# Fitting a minibinder to an ArsR family regulator

The helices of this ArsR family transcriptional regulator pose a mixed chemical problem. Leucines and aromatic rings, which favor burial, sit close to arginines and aspartates, which need water or a polar partner. A binder has to cover the first kind without stranding the second.

The target sequence: MRRSASAAPLFAALGDEVRLRLVARLCREGPLSITHLTAGSHVSRQAVTKHLRVMEQAGLMRSTRRGRESHWQLDPHRLDHARRYLDQISSQWDDALARLRRFVED

The starting binder, a helical design of 90 residues: SSREEKRRKIRRNLKRLKNAKRSIDSRIDSALDKALKEGNKDNLDDLLFALFFYEQNAEFKEKILESDDPDEILKYAQAAARFVDKIMES

Backbone model:
């Protein structure tokens, strides 16, 4: 049986209020430059950059160069992976519960 | 008999685990989409809770799936159910 890699680092990266707000904004309006992301964020450009790199390392974000500035966007495949990871674990629990039921039914 | 008592304990634990799983799965169904749309940590708290629950119980799940020993199956079903009770009380 093949198992998916853990999504725990991905969910840990989402455990910050500033990062969640950047994610939501990029969902609605992405791709965006750091300049645009900073303008509405109430944190410094340095903080936005640090948060984007944390999310990039977790696979949530990717950047592309557009002219002289990088633009950032969500990686939709990584979010799909996190959803599939939870679905897979939930299904494994369905199997465990089915085994418990069969055990008590003889 | 002792065998019937073990079966009754497993049935109680099965009901508790099914109820907890249904609650957790319901939280997952919409939480990711809402969190991405709204940017609100509260929507992701349900996903983090689900991940925490499933990862903390992973060993119990694996032993229940793998074991042929009724005493071992009861032990891990009880451990998972006790964990559910503790976290659902908060």
């Amino acid at each position: 049986m093949r198992r998916s890699a853990s999504a725990a680092p991905l969910f840990a990266a989402l455990g910050d209020e500033v990062r969640l707000r950047l994610v939501a904004r990029l969902c609605r309006e992405g791709p965006l430059s750091i300049t645009h992301l900073t303008a509405g964020s109430h944190v410094s450009r340095q903080a936005v950059t640090k948060h984007l790199r944390v999310m990039e390392q977790a696979g949530l974000m990717r950047s592309t160069r557009r002219g002289r500035e990088s633009h950032w966007q969500l990686d939709p495949h990584r979010l799909d992976h996190a959803r599939r990871y939870l679905d897979q674990i939930s299904s494994q629990w369905d199997d465990a519960l089915a085994r418990l039921r069969r055990f008590v039914e003889d | 008999s002792s065998r019937e008592e073990k079966r009754r304990k497993i049935r109680r634990n099965l009901k508790r685990l099914k109820n907890a799983k249904r609650s957790i799965d319901s939280r997952i169904d919409s939480a990711l989409d809402k969190a991405l749309k709204e940017g609100n940590k509260d929507n992701l708290d349900d996903l983090l809770f689900a991940l925490f629950f499933y990862e903390q119980n992973a060993e119990f799940k694996e032993k229940i799936l793998e074991s042929d020993d009724p005493d071992e199956i009861l032990k891990y079903a009880q451990a998972a159910a006790r964990f559910v009770d503790k976290i659902m009380e908060s």

Every structure and outcome here is a computer's prediction, and none is a laboratory measurement. In each round, a script mutates the binder, starting from the best design so far, the running best.

## Round 1

What do I10L, L36M and E55S do to the strength of the complex?

Prediction: They weaken it.

In the starting binder, I10 on helix 1 rests against the target's L100, F103 and V104. L36 on helix 2 covers target L79, and E55 on helix 3 hydrogen-bonds to target Y85. The variant has no reliably modelled placement, so its contacts cannot explain the loss. The starting design stays.

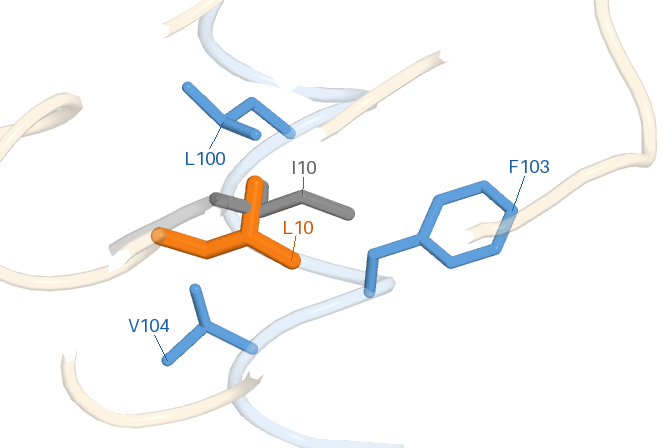
I10L beside target L100, F103 and V104, with the old side chain gray, the new one orange and target residues blue. These views use one predicted model apiece and draw its polar contacts as dashes; some don't hold up in repeat predictions, and the text doesn't count them.

## Round 2

Claim: the L51F, K61R, L65M variant and the running best bind the target about equally. True or false?

Prediction: False; the variant binds better.

All three sit on helix 3. F51 keeps leucine's target partners A8, F11 and Y85, while R61 still hydrogen-bonds to target Q92 and lies against W93. Flexible M65 adds side-chain contact with target R99 to its hold on D95 and A96. Fuller packing may help, though no single mutation can be credited. All carry forward.

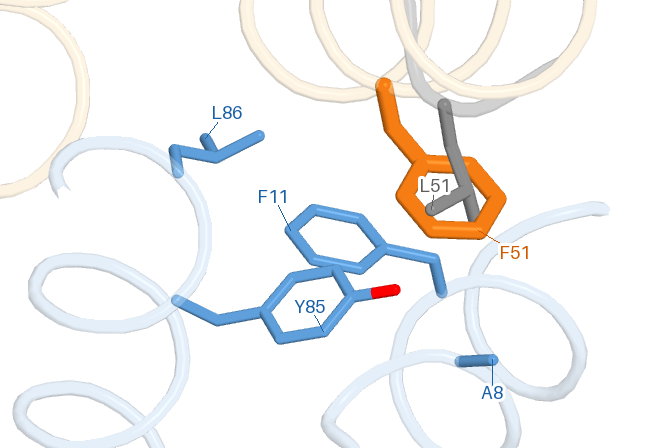
L51F with target A8, F11, Y85 and L86.

## Round 3

Were the binder to carry L14F, K21H and M65Y, how would it fare against the running best?

Prediction: Likely far worse.

Binder L14 normally nestles among target L97, L100 and R101. K21, also on helix 1, hydrogen-bonds to target S90, leans on W93 and forms a salt bridge with D94. Histidine is shorter and mostly uncharged, and the rings at 14 and 65 may crowd their sites. That is conjecture, since the variant's position is uncertain. It is dropped.

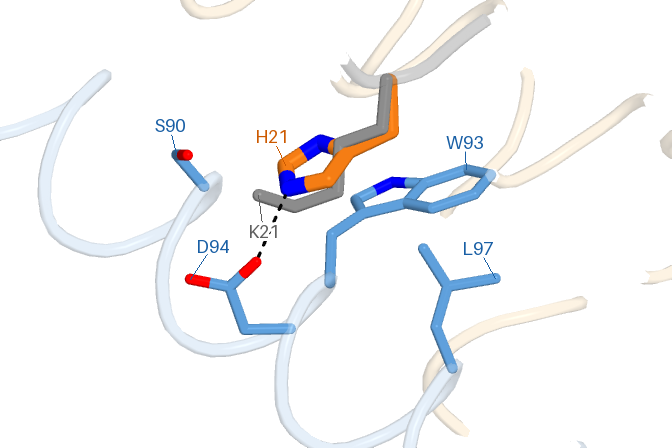
K21H with target S90, W93, D94 and L97.

## Round 4

Assuming the I64E, M65D variant were built, would it beat the running best at binding the target?

Prediction: Probably not; it would fall short.

On helix 3, E64 gains a salt bridge to target R99 but gives up isoleucine's contact with L100. Short D65 merely grazes R99, leaving D95 and A96. Binder L17 and F53 pick up target W93, yet the lost nonpolar coverage seems to outweigh these gains. Neither mutation is kept.

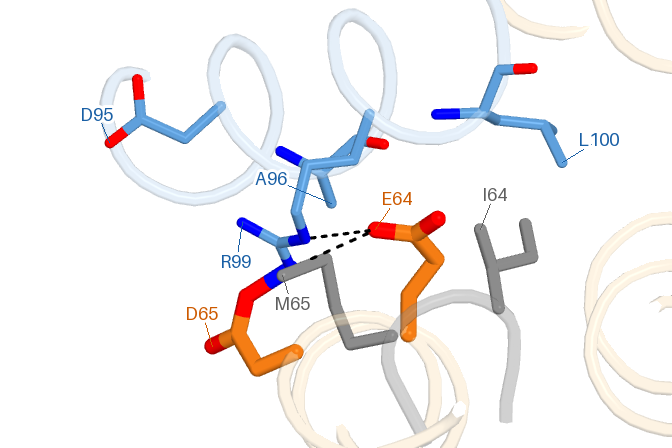
I64E and M65D with target D95, A96, R99 and L100.

## Round 5

What do K41L and F51N do to the strength of the complex?

Prediction: They strengthen it.

Both lie on helix 3. K41 lay against target E17 and L20, whereas L41 settles on V23, A24 and C27, a nonpolar patch that plausibly suits leucine. Smaller N51 retains only target F11, so the design can evidently do without a ring here, at least alongside L41. Both carry forward.

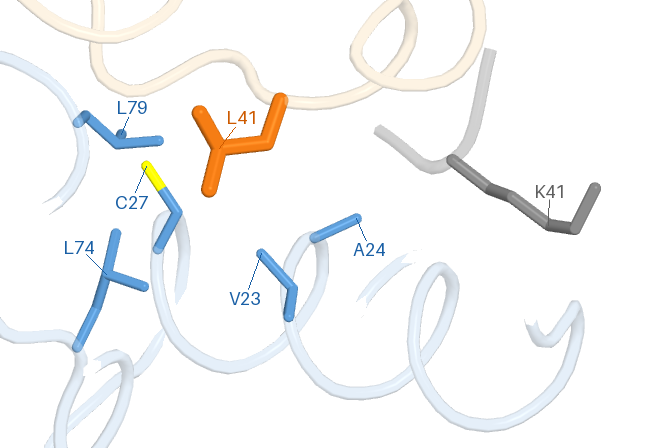
K41L with target V23, A24, C27, L74 and L79, the old binder overlaid on the new pose.

## Round 6

Claim: the R11L, E55D variant and the running best bind about equally. True or false?

Prediction: True, about equally.

On helix 1, leucine touches target V104 just as R11 did. E55 by now only brushes target Y85, and shorter aspartate has no lasting partner, so little seems to be at stake. The running best stands.

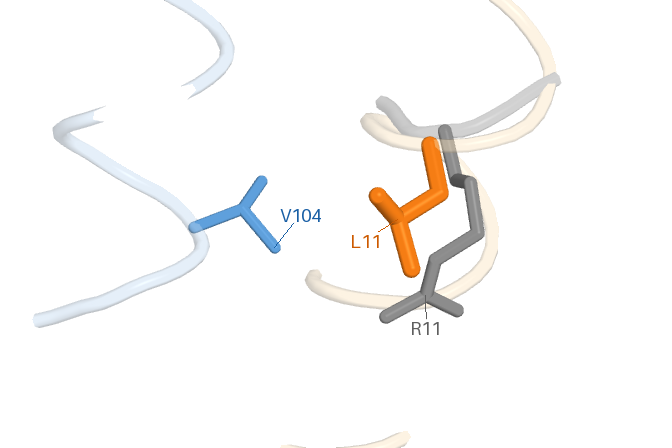
R11L next to target V104.

## Round 7

Were the binder to carry K21R and E55T, how would it fare?

Prediction: Likely on par with the running best.

R21 preserves hydrogen bonding to target S90, contact with W93 and the salt bridge to D94, suggesting that either long, positive side chain serves. T55 skims target Y85 as glutamate did. Binder L47 and A50 reach target L86, and binder Y54 bonds to S90, without a net gain. Neither mutation is kept.

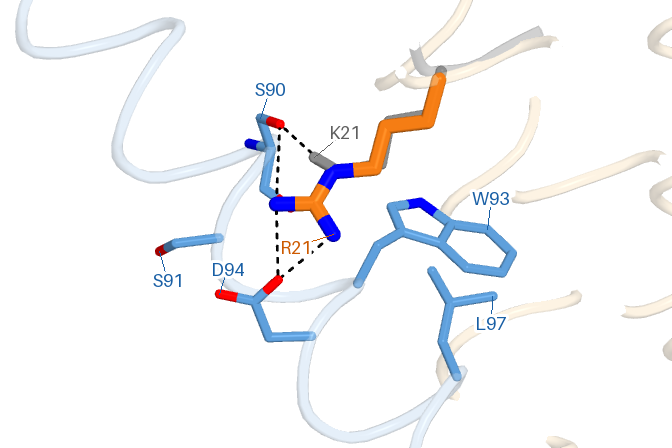
K21R with target S90, S91, W93, D94 and L97.

## Round 8

Would a variant with I28L, D29E and N40T beat the running best?

Prediction: Probably not; it would bind less well.

On helix 1, L28 still meets target L86, but E29 loses aspartate's salt bridge to target R83. In the loop, T40 remains at the fringe of target C27. Binder R7 also loses its hydrogen bond to target V104, and other packing shifts. These small losses may add up, and the variant is set aside.

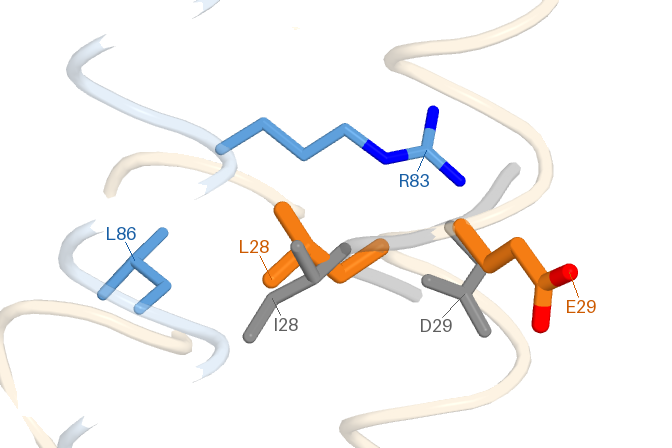
I28L and D29E with target R83 and L86.

## Round 9

What do R7K and D45R do to the strength of the complex?

Prediction: They make it stronger.

On helix 3, D45 hardly reached target L20. R45 forms a salt bridge with target E17, despite the like charge of target R21 nearby. On helix 1, K7 stays against target V104 and hydrogen-bonds to the D106 backbone, where arginine had a salt bridge. The pairing with E17 is a plausible contributor, though it is not tested alone. Both carry forward.

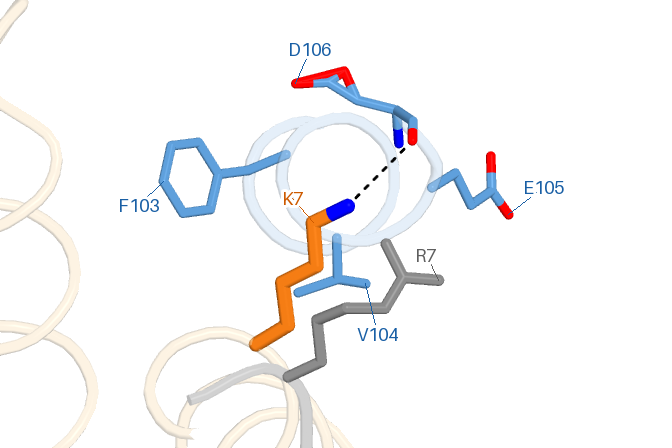
R7K with target F103, V104, E105 and D106.

## Round 10

Claim: the R3H, K21Y, R61W variant and the running best bind about equally. True or false?

Prediction: False; the variant binds far worse.

Y21 keeps target W93 but forfeits the bonds to S90 and D94. W61 spreads across target W93, A96, L97 and L100 while losing the hydrogen bond to Q92. Binder position 3 remains peripheral. The added aromatic surface apparently cannot replace those polar links, and the variant is dropped.

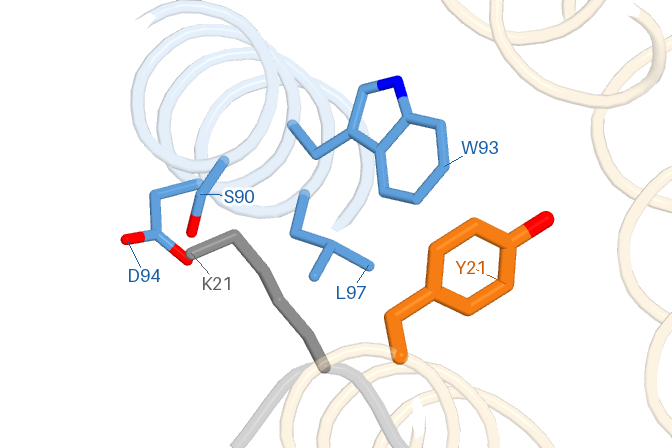
K21Y with target S90, W93, D94 and L97.

## Round 11

Were the binder to carry R3E, L32N and P70R, how would it fare?

Prediction: Likely better than the running best.

E3 on helix 1 gives up a faint contact, and R70 on helix 4 touches target F103 as proline did. In the loop, N32 releases target L79 and only brushes R83. Meanwhile, the backbone of binder A31 hydrogen-bonds to R83, and binder D33 regains a salt bridge with it. This rearrangement may help, though the cause is not isolated. All three carry forward.

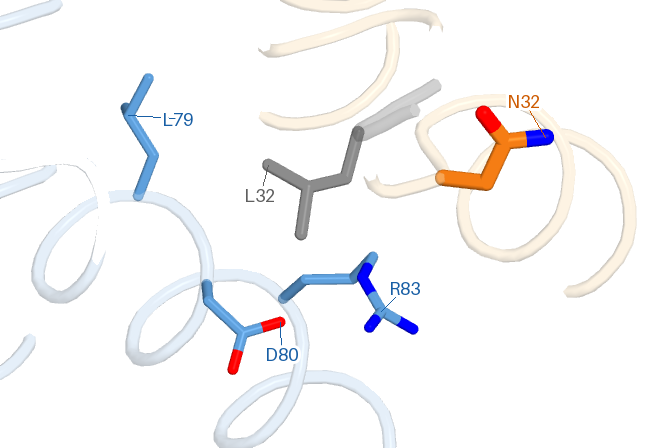
L32N with target L79, D80 and R83.

## Round 12

Assuming the L17M, K37R, L47F variant were built, would it beat the running best?

Prediction: Probably not; it would fall short.

M17 on helix 1 adds target W93 to L97, and F47 on helix 3 adds target F11 and A82 to R83 and L86. R37 on helix 2 stays marginal. However, binder I10 leaves target L100, binder L44 leaves target L79, and R83's salt bridge passes from binder D33 to D29. The larger side chains may unsettle the fit. None is kept.

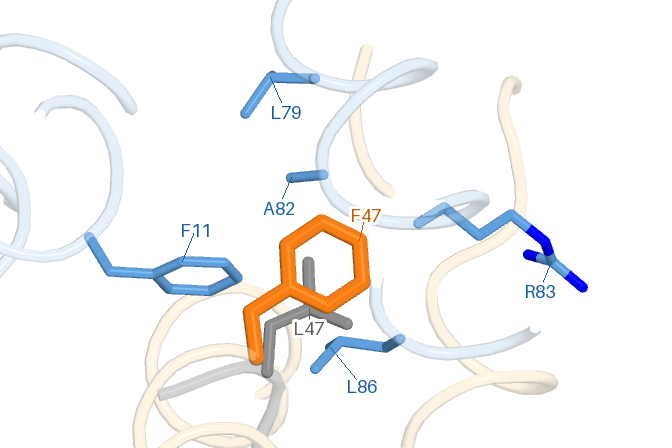
L47F with target F11, L79, A82, R83 and L86.

## Round 13

What do E38R, E62Q and R70Q do to the strength of the complex?

Prediction: Nothing notable.

Position 38 on helix 2 only skims target R28 with either charge, and Q62 on helix 3 loses a glancing contact with target M1. Q70 still meets target F103, suggesting that this contact needs no charge. The running best stands.

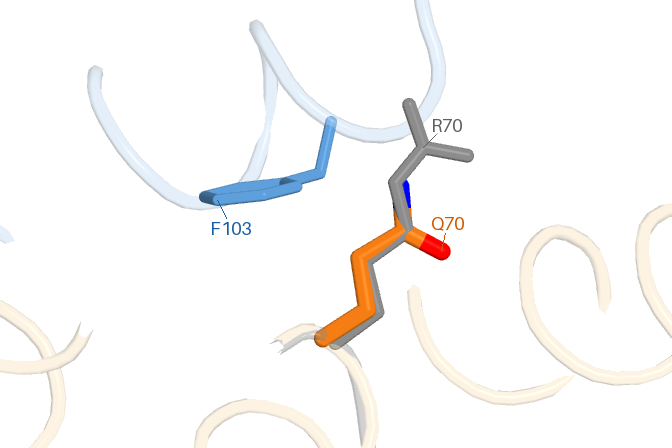
R70Q beside target F103.

## Round 14

Claim: the R22K, I73L, V84I variant and the running best bind about equally. True or false?

Prediction: True, about equally.

Binder positions 22 and 84 have no persistent target partner before or after. On helix 4, L73 adds target L100 to F103, while binder D33 loses its salt bridge to target R83. Any effects appear small or offsetting, and nothing carries forward.

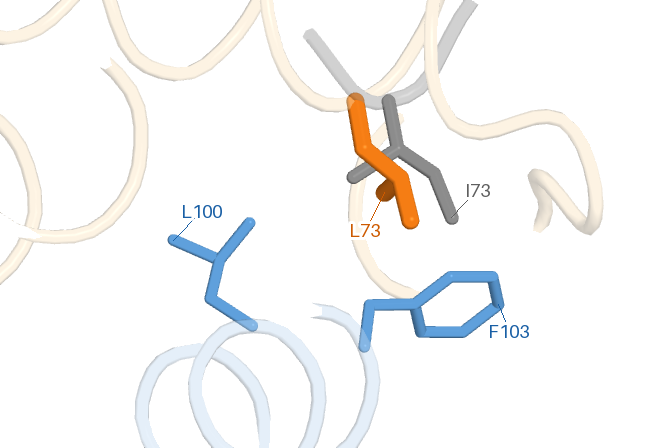
I73L with target L100 and F103.

## Round 15

Were the binder to carry I28F, Y54D and I64Y, how would it fare?

Prediction: Likely far worse than the running best.

Y54 on helix 3 lay across target I89, S90 and W93. Aspartate touches I89 and hydrogen-bonds to W93, but offers no broad ring. Y64 loses target W93 and the backbone bond to R99. F28 adds target R83 to L86, while binder A31 and D33 lose their bonds to R83. Poorer coverage of W93 may be central to the loss. The variant is discarded.

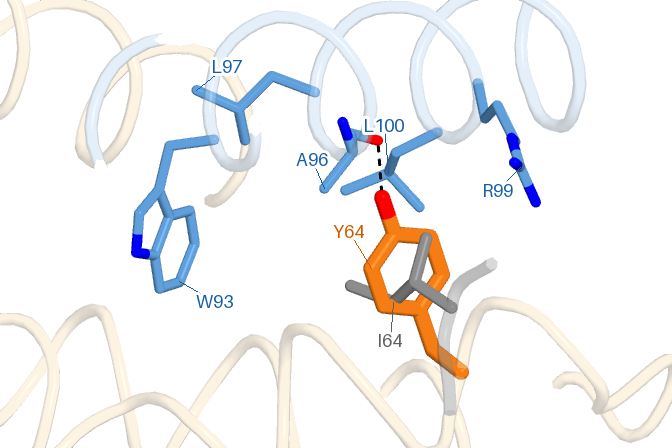
I64Y with target W93, A96, L97, R99 and L100.

## Round 16

Would a variant with N32F and I73L beat the running best?

Prediction: Probably not; they'd be even.

F32 leans on target A82 and R83. Binder A31 loses its bond to R83, while binder D29 gains a salt bridge there. L73 this time trades target F103 for L100. The exchanges seem to balance, and neither mutation is kept.

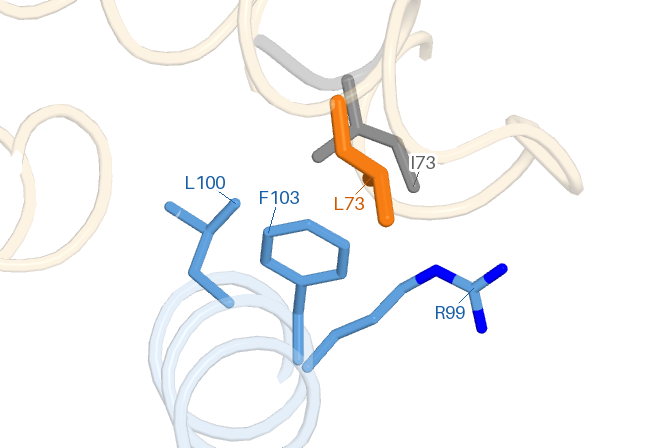
I73L with target R99, L100 and F103.

## Round 17

What do E4D and E38D do to the strength of the complex?

Prediction: Nothing of note.

Each shortens an acidic side chain while preserving its charge. Position 4 on helix 1 stays out of regular contact, and position 38 stays at the edge of target R28. The running best is unchanged.

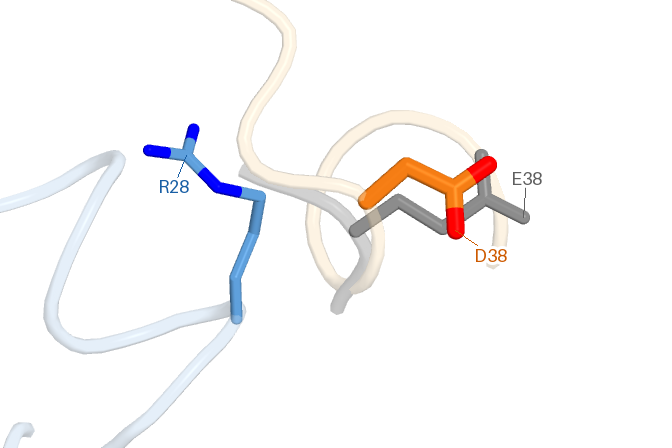
E38D near target R28.

## Round 18

Claim: the R45K, S67A, R82D variant and the running best bind about equally. True or false?

Prediction: True; they are about even.

K45 maintains the salt bridge to target E17 and adds contact with L20. In the loop, A67 hydrogen-bonds to target R99 through its backbone, which needs no serine hydroxyl. Position 82 on helix 4 has no regular partner either way. Nothing carries forward.

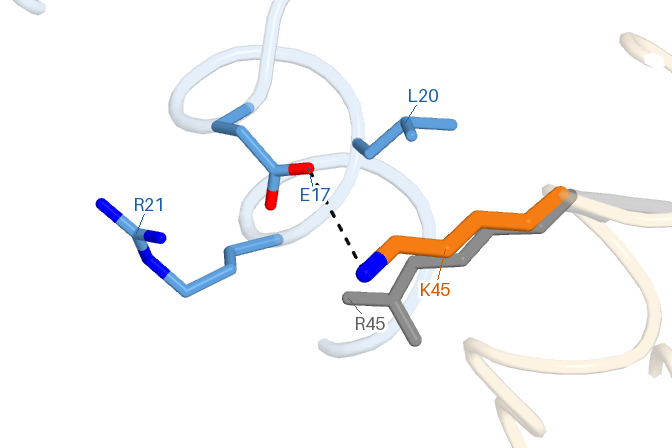
R45K with target E17, L20 and R21.

## Round 19

Were the binder to carry D29T, L36K and K37N, how would it fare?

Prediction: Likely worse than the running best.

T29 removes a like charge near target D87, but K36 abandons leucine's contact with target L79, and N37 drifts from C27 and R28. Binder A31 and D33 also release target R83. Helix 2 seems to lose its hold, perhaps because lysine suits L79 poorly. The variant is dropped.

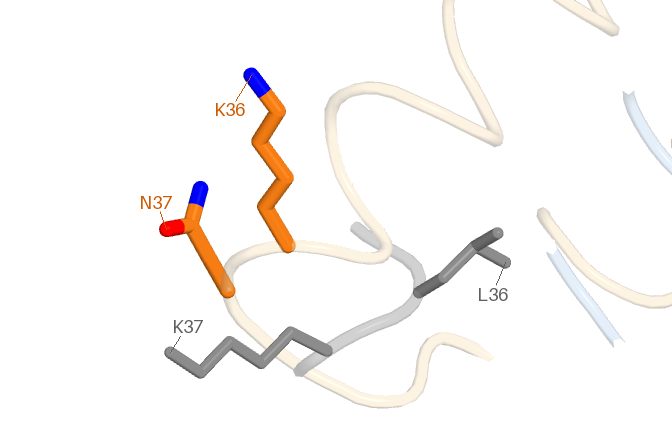
L36K and K37N, with the old binder overlaid on the new pose and no target residue close enough to draw.

## What this target wants

The best design overall comes from round 11: SSEEEKKRKIRRNLKRLKNAKRSIDSRIDSANDKALKEGNLDNLRDLLFANFFYEQNAEFREKIMESDDRDEILKYAQAAARFVDKIMES

It carries R3E, R7K, L32N, K41L, D45R, F51N (originally leucine), K61R, L65M and P70R. It is predicted to bind far better than the start, with a confidently modelled interface.

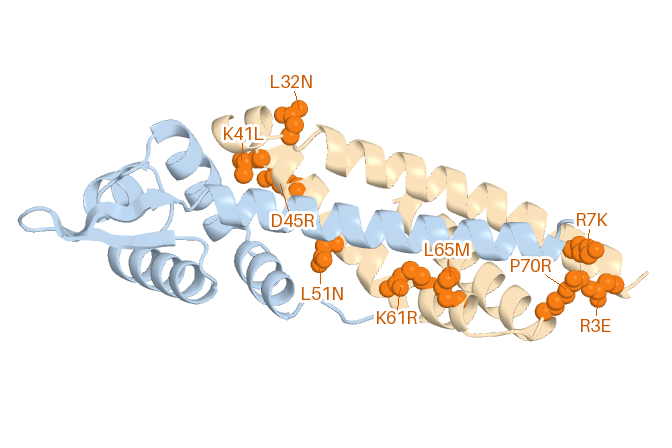
The final complex, with the target pale blue, the binder pale orange and side chains that differ from the start as orange spheres.

The predictions favor nonpolar coverage of the target's last helix. Binder I10, L14, L17, Y54, I64, M65 and I73 cover the stretch from target I89 to V104, including W93, L97 and L100. Binder leucines 36, 41, 44 and 48 cover a second patch around target L14, L20, A24 and L79.

They also favor well-placed polar partners: lysine or arginine at binder 21 for target S90 and D94, a positive side chain at 45 for target E17, and a hydrogen-bond donor such as arginine at 61 for target Q92. The binder's backbone and nearby aspartates engage target R83 and R99. Binder positions 4, 22, 38, 82 and 84 tolerate the substitutions tried.

Because mutations come in groups, the cautions apply to combinations. The predictions disfavor variants with rings at binder 21, acids at 54, 64 or 65, tyrosine at 64 or 65, or a replacement for L36. Extra contact is no guarantee of better predicted binding when it displaces an existing polar bond or a snug nonpolar fit.